Biochemist: The target is (3R)-hydroxymyristoyl-[acyl-carrier-protein] dehydratase from Gammaproteobacteria.

Target sequence: MMLPEETGRSLEHSSATFCLTLSPELFWFKGHFPQQALLPGVTQIHWAVHYATEAFALNRRFSGIDVVKFQRPLFPGESVVLTLSWDEEKGRLSFQYRCQDAIASSGRIDLCL

Starting minibinder: MRRRFRVSLGDEDNPYAGVLVLPHPLSPEEVERIEREYEVELYPLELDGKTLYEVPPKPGVPPRTIEIDVEVR

The two are predicted to dock like this:
């Protein structure tokens, strides 16, 4: 299992929201970390790109990170809200993961043609 | 060529991980060298031809910024 369970979505012109549940069966929890499973930061970046590509019908590639902040770990079984905002002019994707109404992570990702 | 990348670990903005983005995966020897030299553990993810390395801080190690020297093709 490589993607979370999706329980809802809301799509707008340049923004999108995805309600996701982090199944304990996710591949990404294996070995990260043995004493306490938590969702890798690089997985959060990957999912942000994945969902944004679908939501905004993008034909772009990941090229880099402008900024990323991982402020709270995300654990197996948690429900999160992923919010995405696309800036076509800058080729920049903004993302935010919220859990229990608090920011867990956020960032801006560069996508190029 | 040799490139230097700055990674902030365990500070207020990144208490759980830094991320390094490279145009290719590191060799196993280079991974071992970096993990030993900087006392970190690298977790890779491939995305659109780039290799992302999550660089989490180790338990008990104080917050720091590290500069990682890598060979980039």
């Amino acid at each position: 299992m490589m993607l979370p369970e999706e329980t809802g979505r809301s799509l707008e012109h340049s923004s999108a929201t995805f309600c996701l549940t982090l199944s304990p069966e996710l591949f990404w929890f294996k070995g990260h970390f043995p004493q306490q499973a938590l969702l890798p930061g690089v997985t959060q970046i990957h999912w942000a790109v994945h969902y944004a590509t679908e939501a905004f019908a993008l034909n772009r590639r990941f090229s880099g990170i402008d900024v990323v902040k991982f402020q709270r770990p995300l654990f197996p079984g948690e429900s999160v809200v992923l919010t995405l905002s696309w800036d076509e002019e800058k080729g920049r994707l903004s993302f935010q993961y919220r859990c229990q109404d608090a920011i867990a992570s956020s960032g801006r990702i560069d996508l190029c043609l | 060529m040799r490139r230097r990348f700055r990674v902030s670990l365990g500070d207020e903005d990144n208490p759980y991980a830094g991320v390094l983005v490279l145009p290719h995966p590191l060799s196993p020897e280079e991974v071992e060298r970096i993990e030993r030299e900087y006392e970190v553990e690298l977790y890779p993810l491939e995305l659109d031809g780039k290799t992302l390395y999550e660089v989490p801080p180790k338990p008990g190690v104080p917050p720091r910024t590290i500069e990682i020297d890598v060979e980039v093709r």

Structural biologist: All structures and outcomes here are computed predictions, not measurements.

Biochemist: The first round changes binder Asn14 to Phe and Val19 to Trp. Asn14 only grazes the target, while Val19 sits against target Val42, Ile45, Ile65 and Phe70. What happens?

Structural biologist: The modelled interface deteriorates sharply, and the binder cannot be placed reliably. Tryptophan may overfill that hydrophobic patch, though either mutation could contribute.

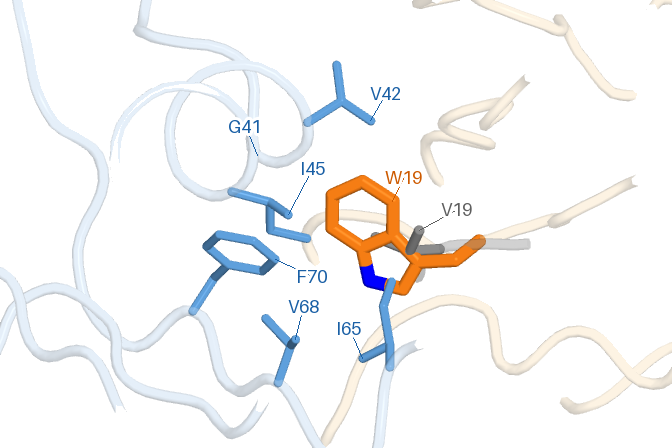
Val19 to Trp near target Val42, Ile45, Ile65 and Phe70, with the old side chain gray, the new orange and target residues blue. Throughout, dashed lines are the polar contacts of just the one model drawn; the text goes by what most predictions agree on, which may be fewer bonds.

Biochemist: Back on the starting design, what about Leu52 to Glu and Glu54 to Asp? Leu52 touches target Val42, Ile45 and Phe62; Glu54 hydrogen-bonds to target His32 and the Gly41 and Val42 backbone.

Structural biologist: A large deterioration follows, with no dependable binding mode. Burying a charge among hydrophobic residues is a likely cost.

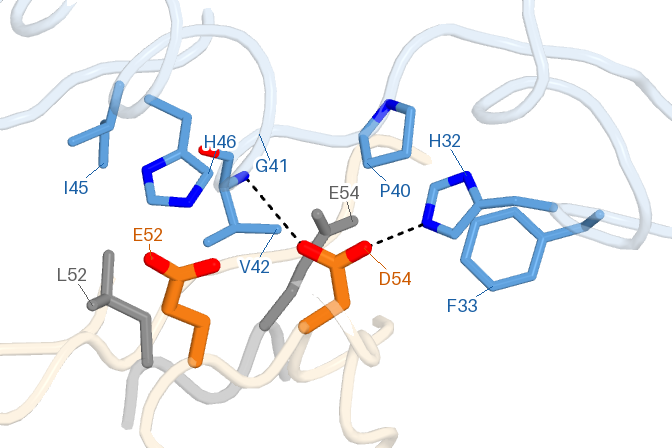
Leu52 to Glu and Glu54 to Asp near target His32, Val42 and Ile45.

Biochemist: And Glu12 to Asp with Leu45 to Val? Loop residue Glu12 has no lasting contact; strand residue Leu45 meets target Trp28, Val42 and His46.

Structural biologist: The modelled interface deteriorates greatly. Valine keeps only target Val42, probably being too short to span the patch.

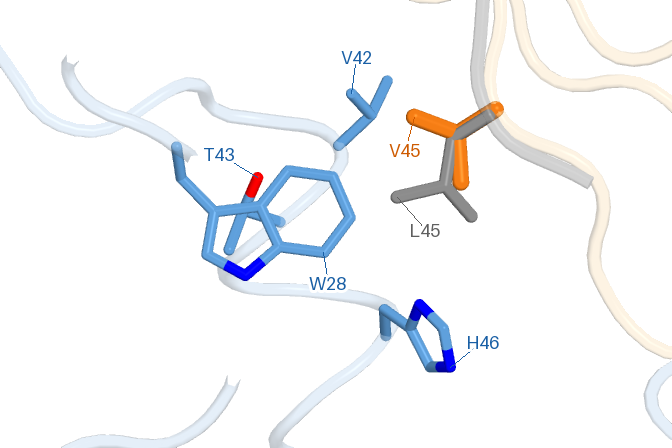
Leu45 to Val beside target Trp28, Val42 and His46.

Biochemist: Suppose Leu45 to Lys alters that patch, while Glu54 to Met replaces the partner of target His32?

Structural biologist: It deteriorates severely, leaving the placement uncertain. Lysine brings charge to a largely nonpolar spot and methionine lacks glutamate's hydrogen-bonding oxygens; either could matter.

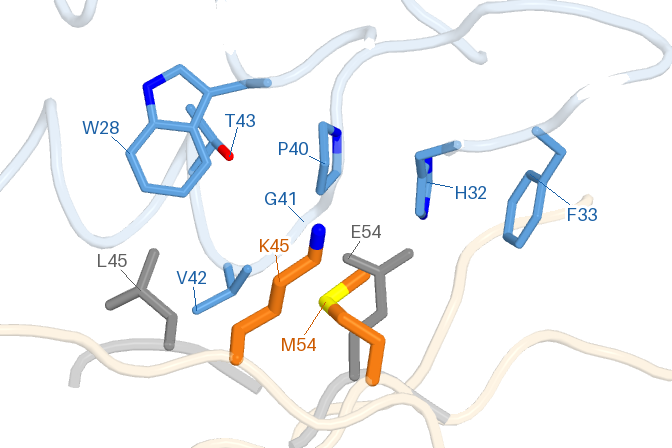
Leu45 to Lys and Glu54 to Met near target Trp28, His32 and Val42.

Biochemist: How about Tyr43 to Gly with Glu54 to Ile? Both old residues touch target His32, and Tyr43 also meets target Phe33.

Structural biologist: The deterioration is steep, and no convincing complex emerges. Losing both an aromatic surface and hydrogen bonds plausibly explains it, and glycine may loosen the strand.

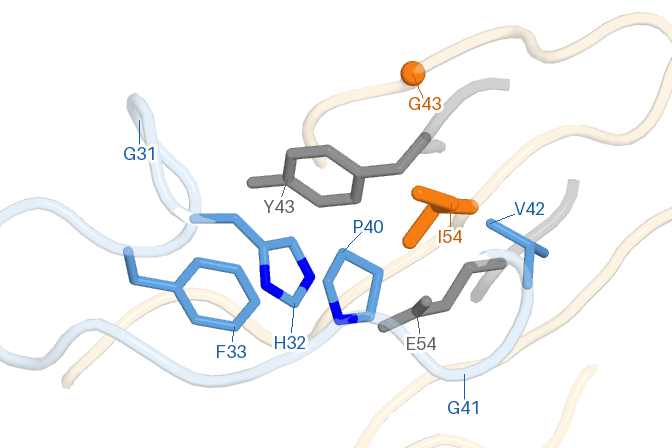
Tyr43 to Gly and Glu54 to Ile near target His32 and Phe33.

Biochemist: What of Tyr16 to Phe and Leu47 to Val? Tyr16 lies against target Phe70, Arg72 and Pro73, and Leu47 against target His46 and Phe62.

Structural biologist: The modelled interface deteriorates heavily, with no trustworthy arrangement to inspect. The missing hydroxyl or the shorter aliphatic chain could be responsible.

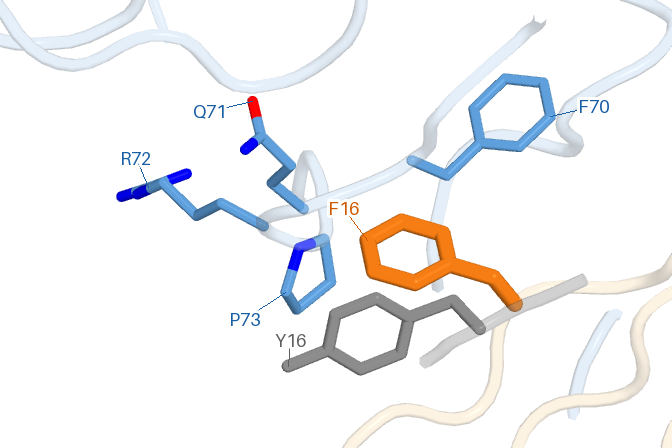
Tyr16 to Phe beside target Phe70, Arg72 and Pro73.

Biochemist: And Asp13 to Asn, Leu45 to Glu and Leu52 to Val? Asp13 shares a backbone hydrogen bond with target Phe70, and both leucines touch target Val42.

Structural biologist: It deteriorates drastically, and the binder's position is unresolved. Charging one leucine site and shrinking the other probably disrupts the hydrophobic center.

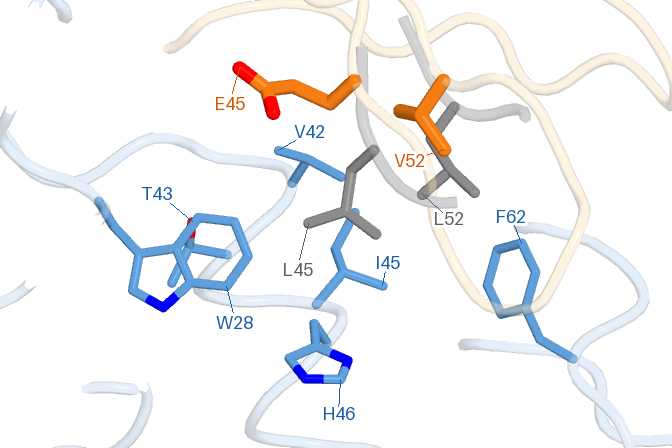
Leu45 to Glu and Leu52 to Val near target Trp28, Val42 and Phe62.

Biochemist: What about Asn14 to Val and Pro56 to Met? Asn14 skims target Val68, Lys69 and Phe70; Pro56 rests on target Phe33.

Structural biologist: The modelled interface improves, making this the working design. Met56 keeps target Phe33 and Val14 stays peripheral. Binder Asp13 gains a salt bridge to target Lys69, and binder Tyr16 a backbone hydrogen bond to target Phe70, though some other contacts go. Both new residues may suit their strands better.

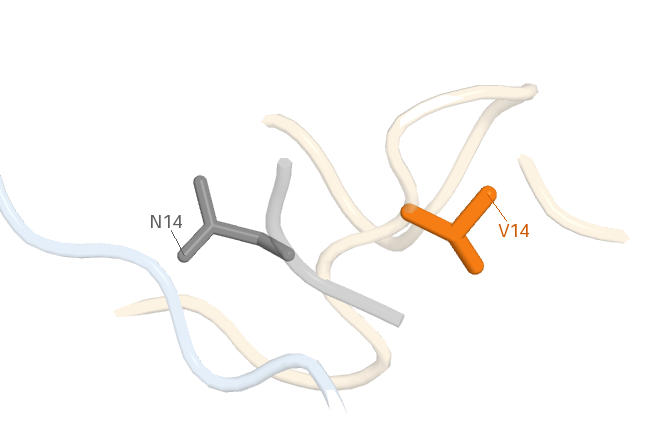
Asn14 to Val, with the old binder overlaid on the new pose and no target residue near enough to draw.

Biochemist: From there, Tyr43 to Ala and Glu54 to Asp? Tyr43 now touches target Trp28, His32, Pro40 and Val42; Glu54 still bonds to that histidine.

Structural biologist: This round brings a deterioration. Asp54 hydrogen-bonds to target His32 and the nearby backbone, but Ala43 hardly reaches the target, suggesting that the lost ring matters.

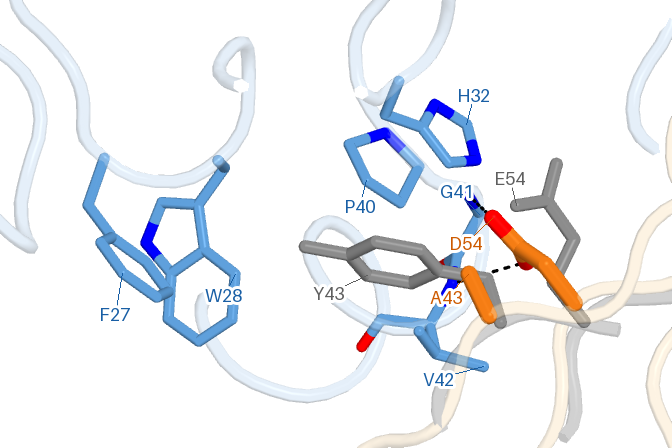
Tyr43 to Ala and Glu54 to Asp near target Trp28, His32 and Pro40.

Biochemist: How do Tyr16 to Phe and Leu45 to Arg fare? Tyr16 lines target residues Phe70 through Pro73, and Leu45 still spans target Trp28, Val42 and His46.

Structural biologist: The modelled interface deteriorates sharply. Phe16 shifts toward target Leu38 and Gly41, losing the backbone bond. Arg45 retains only target Val42, and its charge probably suits the patch poorly.

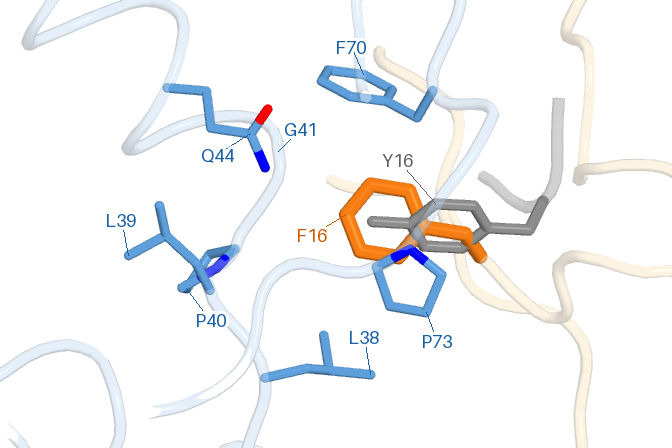
Tyr16 to Phe near target Leu38, Gly41, Phe70 and Pro73.

Biochemist: And Ser8 to Pro, Pro15 to Val and Glu41 to Gln? Ser8 has no persistent contact, Pro15 brushes target Phe70, and Glu41 leans on target Phe33.

Structural biologist: It improves, and all three join the working design. Val15 reaches target Lys69, Gln41 keeps target Phe33, and Pro8 stays uninvolved. The backbone of binder Asp13 gains a hydrogen bond to target Gln71. A better-fitting strand may help, but no mutation is isolated.

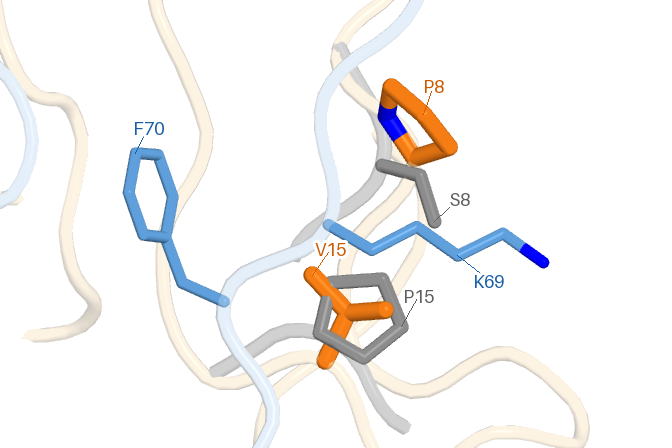
Pro15 to Val and Ser8 to Pro, with target Lys69 and Phe70.

Biochemist: What follows from Tyr16 to Asn and Ala17 to Pro? Both touch target Phe70, with Tyr16 also bonding to its backbone and extending to target Pro73.

Structural biologist: The modelled interface improves, and both are carried forward. Each still touches target Phe70, whose backbone now hydrogen-bonds to the Asn16 side chain. Proline may steady the loop, perhaps offsetting binder Asp13's lost bonds to target Lys69 and Gln71.

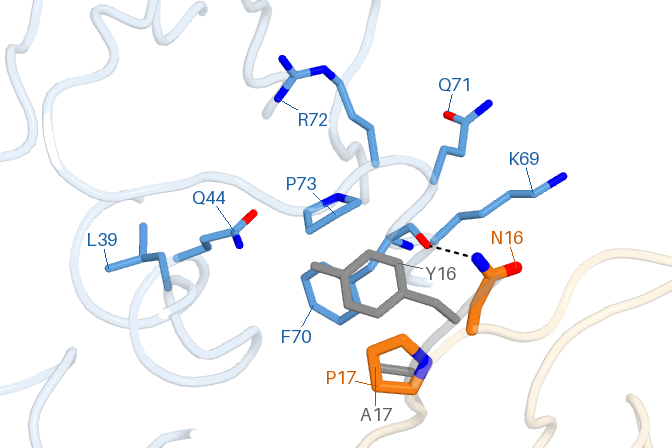
Tyr16 to Asn and Ala17 to Pro near target Phe70 and Gln71.

Biochemist: Consider Leu47 to Gln, Lys50 to Ala and Glu54 to Gln. Leu47 contacts target His46 and Phe62, Lys50 target Phe62 and Ser63, and Glu54 bonds to target His32 and the Gly41 backbone.

Structural biologist: A large deterioration results. Gln47 gains a hydrogen bond to target His46, but Ala50 loses target Ser63, and Gln54 loses target His32 while still bonding to backbone. That histidine may prefer a carboxylate partner.

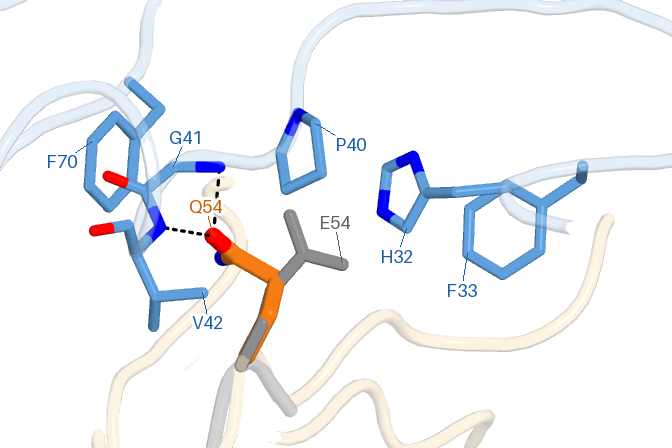
Glu54 to Gln beside target His32, Gly41 and Val42.

Biochemist: What about Pro17 to Ala, Leu47 to Ile and Met56 to Leu? Their target partners are, respectively, Phe70, His46 with Phe62, and Phe33.

Structural biologist: The modelled interface deteriorates greatly. Ile47 and Leu56 keep their partners, but Ala17 only grazes target Phe70, and binder Asn16 loses its hydrogen bond there. That fits proline organizing the loop, without proving it.

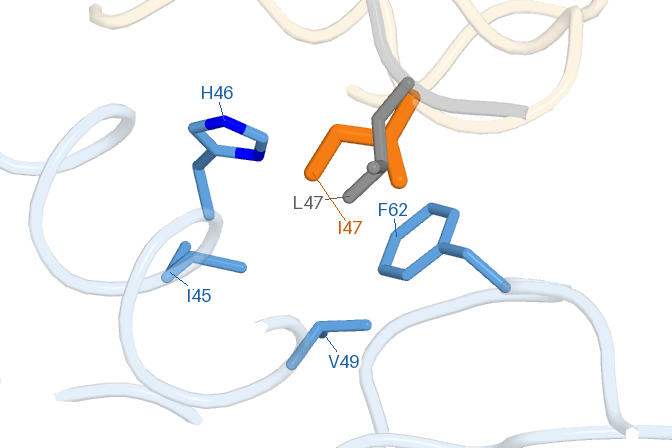
Leu47 to Ile near target His46 and Phe62.

Biochemist: And Val19 to Ile with Lys50 to Tyr? Val19 occupies its original hydrophobic patch, while Lys50 lies along target Phe62 and Ser63.

Structural biologist: The modelled interface holds about level, so the working design stays. Ile19 trades target Val42 for Val68, and Tyr50 keeps lysine's partners, apparently an even exchange.

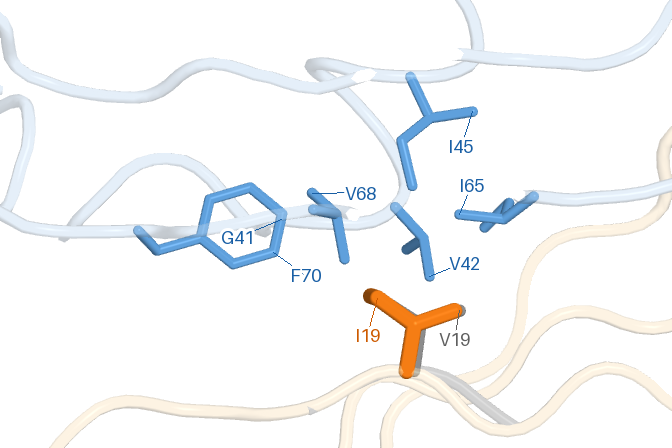
Val19 to Ile among target Val42, Ile45, Val68 and Phe70.

Biochemist: How about Gln41 to Ala and Tyr43 to Arg? Gln41 touches target Phe33; Tyr43 covers target Trp28, His32, Pro40 and Val42.

Structural biologist: It deteriorates. Ala41 scarcely reaches target Phe33. Arg43 hydrogen-bonds to the backbone of target Trp28 and Lys30 but loses target Val42, so the new bonds may not repay the lost packing.

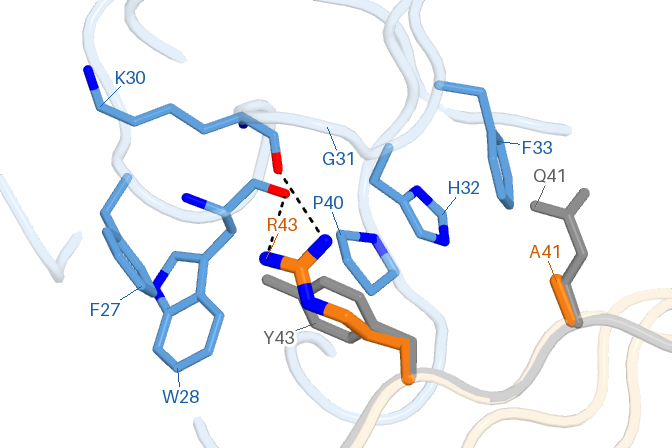
Gln41 to Ala and Tyr43 to Arg near target Trp28, Lys30 and Phe33.

Biochemist: Which design comes out best overall?

Structural biologist: The working design carrying Ser8 to Pro, Asn14 to Val, Pro15 to Val, Tyr16 to Asn, Ala17 to Pro, Glu41 to Gln and Pro56 to Met. Its interface is confidently predicted and greatly improved over the start.

Final sequence: MRRRFRVPLGDEDVVNPGVLVLPHPLSPEEVERIEREYEVQLYPLELDGKTLYEVMPKPGVPPRTIEIDVEVR

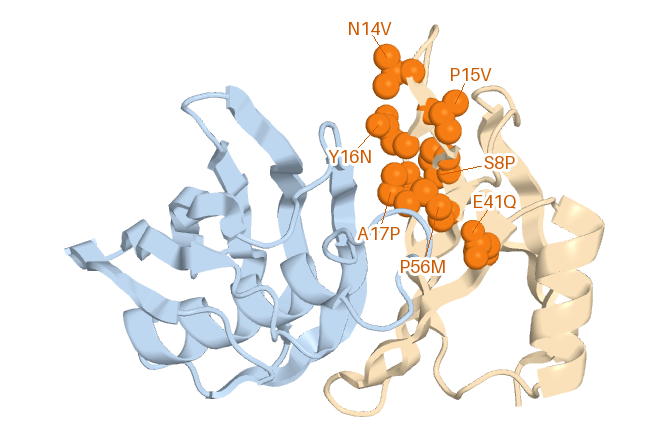
The final complex, with the target pale blue, the binder pale orange and side chains that differ from the start as orange spheres.

Biochemist: So what does this target want from a binder?

Structural biologist: The predictions favor a hydrophobic sheet face: binder Val19, Val21, Leu45, Leu47 and Leu52 against target Trp28, Val42, Ile45, His46, Phe62 and Ile65. Beside it, they favor a carboxylate at binder position 54 for target His32, an aromatic ring at binder position 43, and side chains at binder positions 41 and 56 that reach target Phe33. Binder Asn16 and Pro17 suit target Phe70, while binder Asp48 hydrogen-bonds to target Arg61 and Phe62.

On the binder, they disfavor charged or shorter residues at 45 and 52, replacing Leu47, neutralizing Glu54, and tryptophan at 19, where isoleucine seems tolerated. Because the mutations come in groups, each preference remains an inference.